Nanobody mutations against a SnoaL-like protein

The target is a SnoaL-like domain-containing protein from Actinomycetes.

Target sequence: MARLERVEAELALQRLAHNYCVAADGRDLPLWRSVWASEAVWETSADPDYIFTGIDAICVAVQRQWETFPVMQHGTVNQVLDIGSGSATGRCDVIIHVQLPDGGWITGGGTYEDRYERSDSGWRIGRRRVTAAFDLGPLSEVRP

Starting nanobody, numbered sequentially along the chain: EVQLVESGGGLVQAGGSLRLSCVASGIKLSNFLLAWYRQPPGNERDWVATILRRRKNYADSVKGRFTVSRDNAKNTLYLQMNSLEPEDTATYYCWDYPKHIWGQGTLVTVSS

Computed backbone of the complex, before any changes:
Amino acid sequence: MARLERVEAELALQRLAHNYCVAADGRDLPLWRSVWASEAVWETSADPDYIFTGIDAICVAVQRQWETFPVMQHGTVNQVLDIGSGSATGRCDVIIHVQLPDGGWITGGGTYEDRYERSDSGWRIGRRRVTAAFDLGPLSEVRP
Amino acid sequence: EVQLVESGGGLVQAGGSLRLSCVASGIKLSNFLLAWYRQPPGNERDWVATILRRRKNYADSVKGRFTVSRDNAKNTLYLQMNSLEPEDTATYYCWDYPKHIWGQGTLVTVSS
Repeated sequence: MARLERVEAELALQRLAHNYCVAADGRDLPLWRSVWASEAVWETSADPDYIFTGIDAICVAVQRQWETFPVMQHGTVNQVLDIGSGSATGRCDVIIHVQLPDGGWITGGGTYEDRYERSDSGWRIGRRRVTAAFDLGPLSEVRP
Repeated sequence: EVQLVESGGGLVQAGGSLRLSCVASGIKLSNFLLAWYRQPPGNERDWVATILRRRKNYADSVKGRFTVSRDNAKNTLYLQMNSLEPEDTATYYCWDYPKHIWGQGTLVTVSS
């Protein structure tokens, strides 16, 4: 990969991480669809019930989040990329603030472990896997 | 077949108690977010109680009278309702995120 092409890929992949957050938080379905490859996999946890395959399922899943959580704010930082020809992998950390159906709030975070794909339309997320997820706040019950 | 089935409703006198059950089949109950809602006759569905992981929250109108709980071995969500008032009359529904599914509901009627 030429040096200029690699720099352009790094900038594009950074924008992709931003657009994921902007689309989710702003309830922007067209922008959300533009983030994902058509065959993408969104793994919001290791539980199979929280794994969404294909862009249509991913769009349904985020709309269910919009129906559930009145407010969301995502921020991603610490992006590290390994860029190949036509594909890339990466990781970033996420910080979230989410309003719950009961009006309460959580702050949490985790790590995104990603695969990216290049097509004629640009770079897209091929798989985003959430790992090391946590939330912050007082616990009212015994912890394991 | 994936479904949630509520039960335990019925007619009860004001001041009485009922325990509602919501049994999940075809899925495991969410380890993240579960809720009870109710729909009073002729009104919209209102939030009643939430379990977020192990944290429990309640609508002001039921706080201190209702208790939400779960039994993972039975794949069941419960709502213990004490000191019932006529204003608690409604069809009660359980709800599971992320599956975003509702049960058929169980009717609670509180007579004065």

All structures and outcomes here are computed rather than measured, and real binding may differ.

Trial 1. Problem: In binder CDR3, Lys99 forms a salt bridge with target Asp49, and His100 lies against target Arg64 and Glu67. Which is predicted to bind more tightly, the Lys99Arg/His100Arg variant or the starting design? Solution: The variant, which becomes the parent. Arg99 keeps its bridge and Arg100 adds one to Glu67. The extra charge pair may help, but the pose also shifts, and neither mutation can be credited alone.

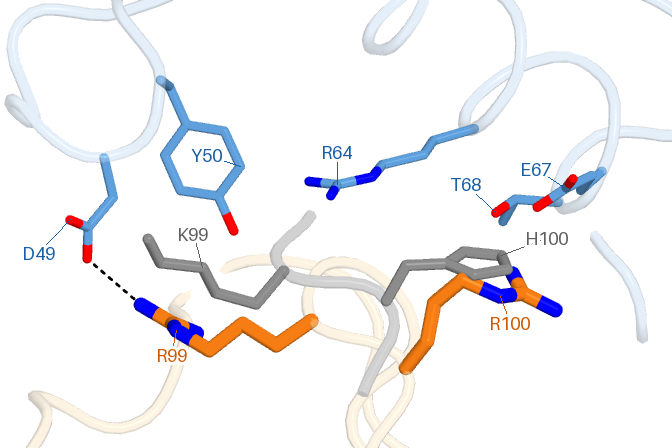
Lys99Arg and His100Arg near target Asp49, Arg64 and Glu67, with old side chains gray, new ones orange and target residues blue. Each close-up shows one of several predicted models, with close polar atoms joined by dashes; a bond that most other predictions lack is treated as absent in the text.

Trial 2. Problem: Arg53 in CDR2 pairs with target Asp135, and Tyr97 in CDR3 rests on target Thr68 and Pro101. Do Arg53Tyr and Tyr97Asp together improve predicted affinity? Solution: No, it drops sharply, and the variant cannot be placed reliably. Losing the salt bridge, the aromatic packing or both could be responsible.

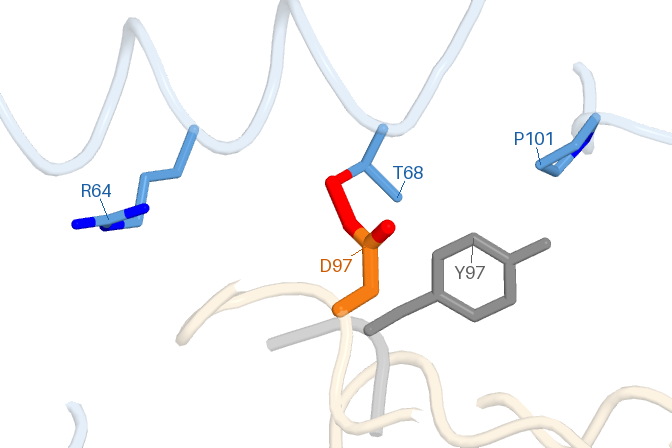
Tyr97Asp near target Arg64, Thr68 and Pro101.

Trial 3. Problem: Pro98 in CDR3 touches target Tyr50. Is Pro98Phe bad news for predicted binding? Solution: No, binding rises, and the mutation is kept. Phe98 reaches target Tyr50, Phe52 and Arg64, so its ring probably covers aromatic surface beyond proline's reach.

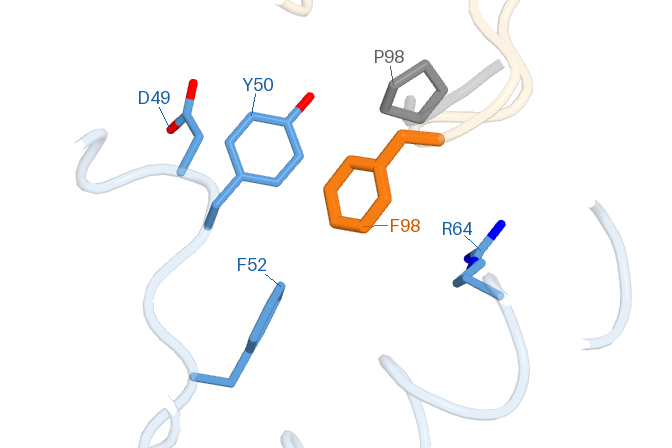
Pro98Phe near target Tyr50, Phe52 and Arg64.

Trial 4. Problem: Binder Tyr97 sits against target Thr68 and Pro101. Which is expected to bind more tightly, the variant with Tyr97Asp alone or the parent? Solution: The parent, by far. Again no reliable pose emerges, so this mutation is damaging even without Arg53Tyr. A short, charged side chain likely makes a poor substitute for a ring on this uncharged patch.

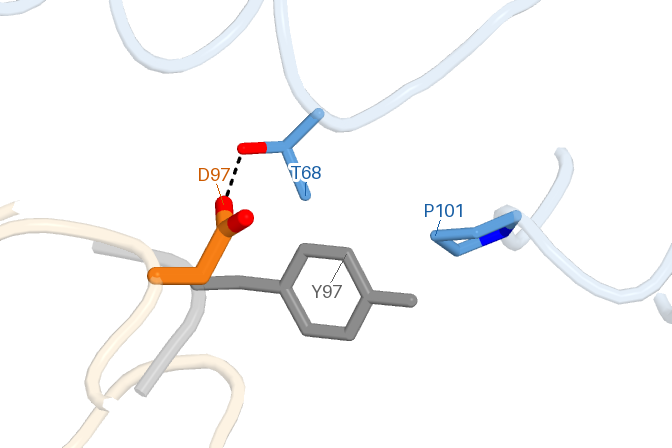
Tyr97Asp near target Thr68 and Pro101.

Trial 5. Problem: Binder Phe98 contacts target Tyr50, Phe52 and Arg64. Does Phe98Lys improve predicted affinity? Solution: No, it drops. Lys98 still touches Tyr50 and bridges to target Asp49, but binder Arg99 loses its own bridge there. The mutation seems to sacrifice aromatic packing merely to exchange one charge pair for another.

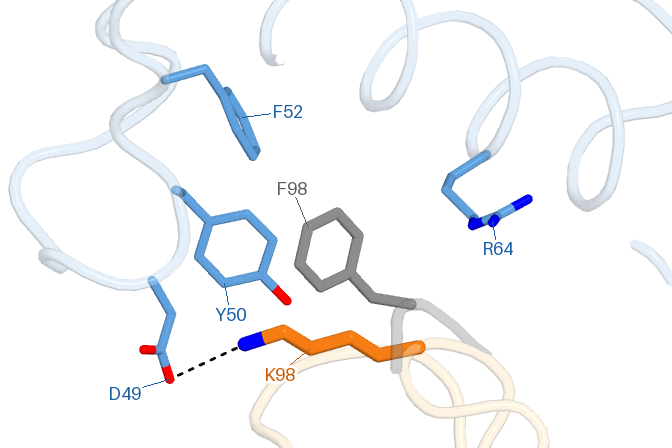
Phe98Lys near target Asp49, Tyr50, Phe52 and Arg64.

Trial 6. Problem: Arg54 in CDR2 grazes target Asp135, while binder Arg100 lies along target Arg64 and pairs with Glu67. Are Arg54Val and Arg100Phe together bad news for predicted binding? Solution: Yes, binding suffers. Val54 makes no lasting contact, and Phe100 touches both helix residues without a salt bridge. Removing positive charge near acidic residues may be the cost, though the mutations' shares are unknown.

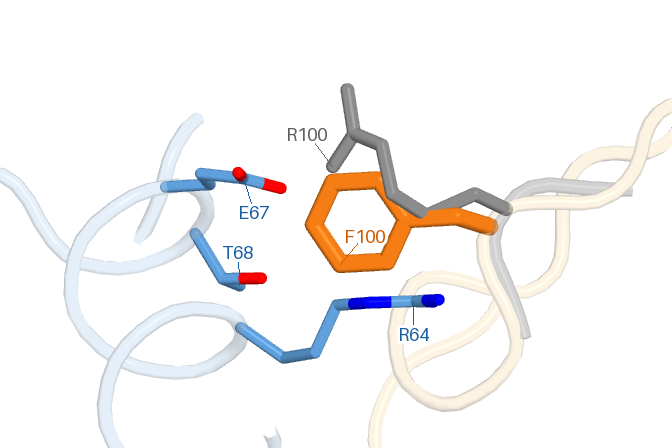
Arg100Phe near target Arg64, Glu67 and Thr68.

Trial 7. Problem: Thr50 in CDR2 only brushes target Asp102. Which binds more tightly in the prediction, the Thr50Asn variant or the parent? Solution: The parent does. Asn50 hydrogen-bonds to Asp102, and new contacts appear with target Thr68 and the Trp105 backbone, while binder Leu52 leaves target Leu100. These mixed changes do not clearly explain the decline.

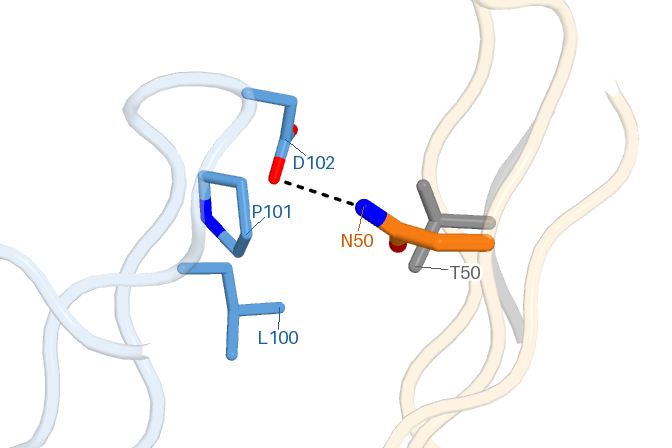
Thr50Asn near target Leu100, Pro101 and Asp102.

Trial 8. Problem: Binder Arg100 touches target Arg64 and bridges to Glu67. Does the reversion Arg100His improve predicted affinity? Solution: No, it falls. His100 contacts both residues but offers Glu67 a hydrogen bond in place of the salt bridge. With this position isolated, the glutamate appears to favor a fully charged partner.

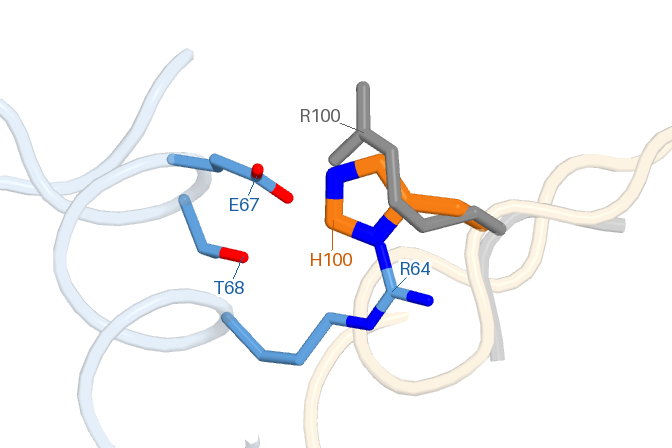
Arg100His near target Arg64 and Glu67.

Trial 9. Problem: Arg55 in CDR2 lies across the target strand residues Leu100 and Ile106. Is Arg55Tyr bad news for predicted binding? Solution: No, binding strengthens, and this variant becomes the parent. Tyr55 keeps both contacts, adds target Gly104 and Pro138, and hydrogen-bonds to Asp102, although binder Leu52 loses touch with Leu100. Tyrosine plausibly suits a hydrophobic patch with an acidic rim, offering both a ring and a hydroxyl.

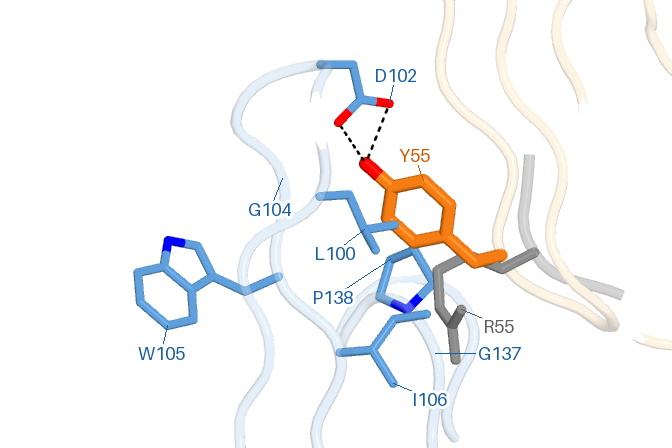
Arg55Tyr near target Leu100, Asp102, Gly104, Ile106 and Pro138.

Trial 10. Problem: In CDR2, Thr50 and Asn57 now both hydrogen-bond to target Asp102. Which is expected to bind more tightly, the Thr50Pro/Asn57Asp variant or the parent? Solution: The parent, by a wide margin, and the variant finds no dependable pose. Proline cannot donate a hydrogen bond and aspartate may repel Asp102, so either could be at fault.

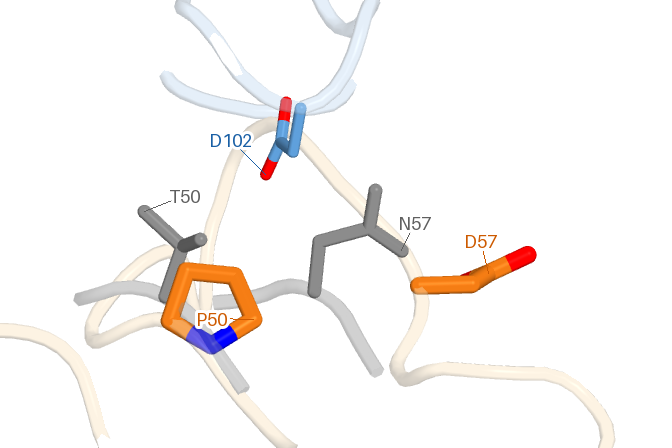
Thr50Pro and Asn57Asp near target Asp102, with the variant laid onto the parent's pose.

Trial 11. Problem: Leu52 in CDR2 rests against target Ile106. Does Leu52Ile improve predicted affinity? Solution: No, it holds about steady, and the parent stays. Ile52 just skims target Leu100 instead, suggesting that the exact shape of this hydrophobic side chain matters little.

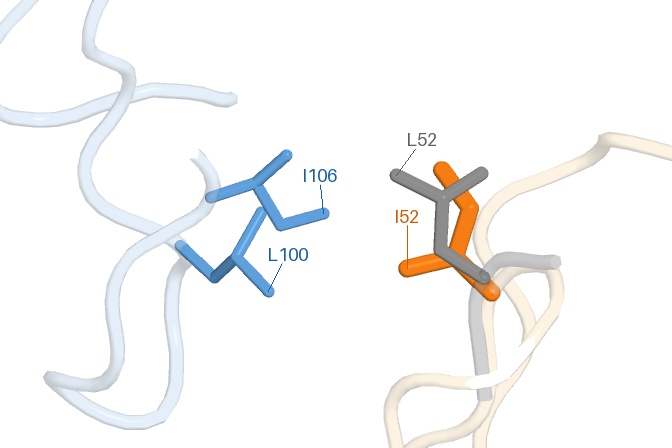
Leu52Ile near target Leu100 and Ile106.

Trial 12. Problem: Lys56 in CDR2 has no persistent contact with the target. Is Lys56Val bad news for predicted binding? Solution: No, it is roughly neutral, and the parent is retained. Val56 also stays clear of the target, which likely explains the indifference.

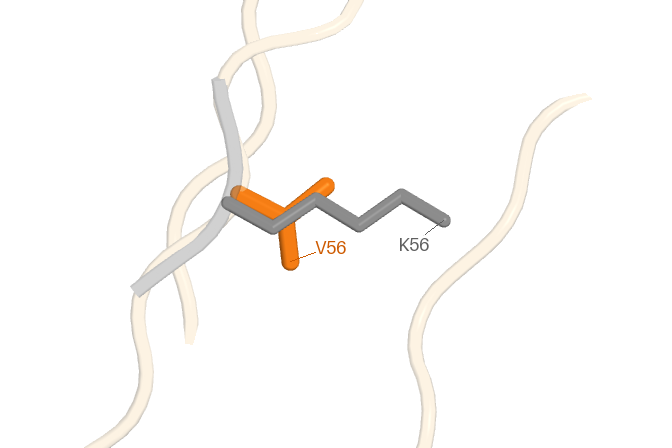
Lys56Val, with no target residue close enough to draw.

Trial 13. Problem: Leu33 in CDR1 touches target Leu100 and Pro101. Which is predicted to bind more tightly, the Leu33Trp variant or the parent? Solution: The parent, by far. Trp33 adds target Thr68 and Phe69, but binder Phe98 loses target Phe52 and Arg64, and binder Arg99 no longer lies against target Asp49. The bulky ring may nudge CDR3 out of place.

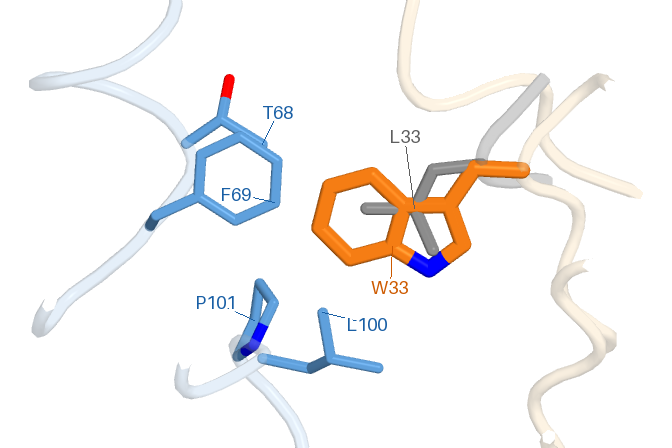
Leu33Trp near target Thr68, Phe69, Leu100 and Pro101.

Trial 14. Problem: Phe32 in CDR1 leans on target Tyr50. Does Phe32Gly improve predicted affinity? Solution: Yes, and the mutation is carried forward. Gly32 hardly reaches Tyr50, but binder Asn31 now lies against it and hydrogen-bonds to target Asp47. Binder Phe98 trades target Phe52 and Arg64 for Thr68. Removing the ring may give CDR1 room and flexibility to settle against this target loop.

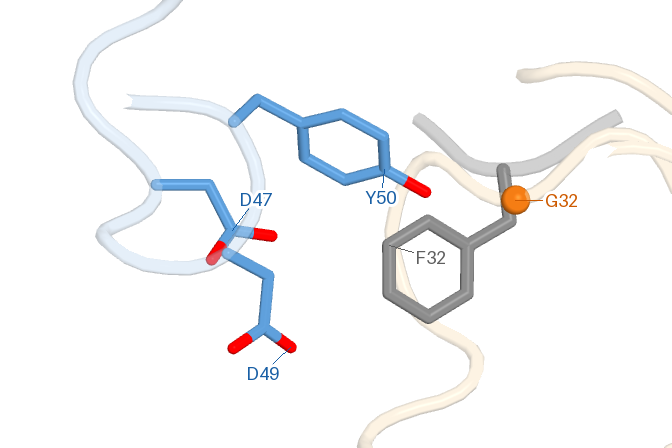
Phe32Gly near target Asp47, Asp49 and Tyr50.

Trial 15. Problem: Binder Leu33 now contacts target Pro101. Is Leu33Arg bad news for predicted binding? Solution: Yes, binding suffers greatly, and no trustworthy pose results. Like tryptophan, arginine may be too large here, and it also brings charge to a mostly nonpolar spot.

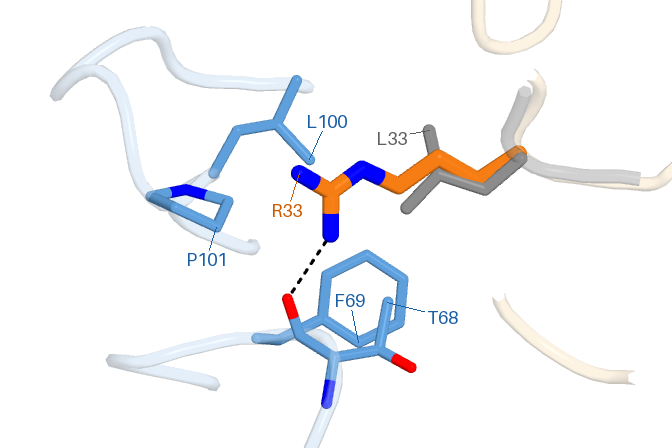
Leu33Arg near target Thr68, Phe69, Leu100 and Pro101.

Trial 16. Problem: Binder Tyr97 rests on target Pro101. Which is expected to bind more tightly, the Tyr97Ile variant or the parent? Solution: The parent does. Ile97 keeps that contact and binder Leu33 gains target Phe69, so no lost contact explains the drop. Given the aspartate result, a nonpolar side chain seems tolerable, but a flat ring probably fits the proline better.

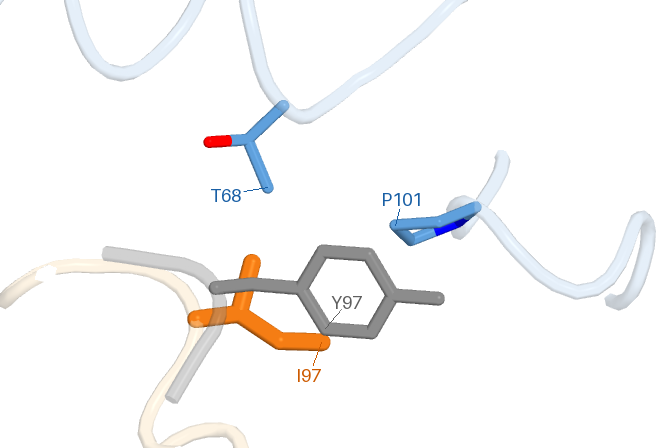
Tyr97Ile near target Thr68 and Pro101.

Trial 17. Problem: Binder Arg99 forms a salt bridge with target Asp49. Does Arg99Phe improve predicted affinity? Solution: No, it is about the same, and the parent stays. Phe99 lies against target Asp49 and Tyr50, and the backbone of binder Lys28 hydrogen-bonds to Asp49. Binder Phe98 moves from target Thr68 and Phe69 back to Phe52 and Arg64. The new contacts may offset the lost bridge.

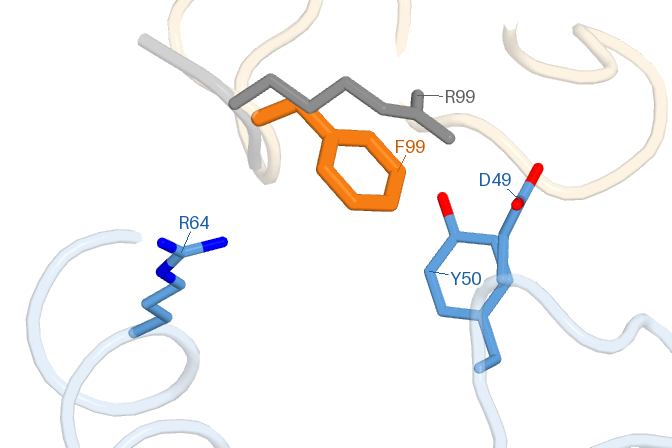
Arg99Phe near target Asp49, Tyr50 and Arg64.

The best design comes from trial 14 and carries Phe32Gly, Arg55Tyr, Pro98Phe, Lys99Arg and His100Arg. It is predicted to bind far better than the starting nanobody, with a confidently modelled interface.

Final sequence: EVQLVESGGGLVQAGGSLRLSCVASGIKLSNGLLAWYRQPPGNERDWVATILRRYKNYADSVKGRFTVSRDNAKNTLYLQMNSLEPEDTATYYCWDYFRRIWGQGTLVTVSS

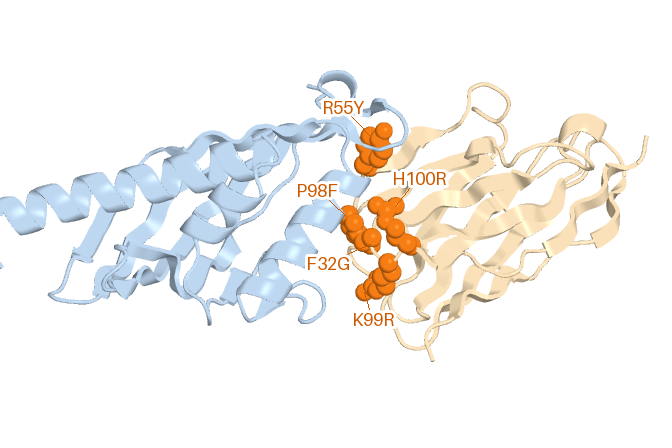
The final complex, with the target pale blue, the binder pale orange and side chains that differ from the start as orange spheres.

The predictions favor a binder that surrounds target Asp102 with neutral hydrogen-bond donors, here Thr50, Tyr55 and Asn57, with framework Trp47 alongside. They also favor aromatic rings at three binder positions: Tyr55 over target Leu100 and Ile106, Tyr97 against target Pro101, and Phe98 among target Tyr50, Thr68 and Phe69. In CDR1, they prefer glycine at 32, which leaves Asn31 meeting target Asp47 and Tyr50, and a moderately sized leucine at 33.

Binder Arg53 and Arg99 pair with target Asp135 and Asp49, though Arg53 is never tested alone and phenylalanine does about as well at 99. Arginine is preferred to histidine at binder position 100, even though its bridge to target Glu67 is not among the final model's main contacts. Positions 52 and 56 tolerate the substitutions tried.

The predictions argue against tryptophan or arginine at binder position 33, aspartate or isoleucine at 97, lysine at 98, asparagine at 50, and proline at 50 combined with aspartate at 57. They favor a good fit between neighboring loops over simply adding contacts.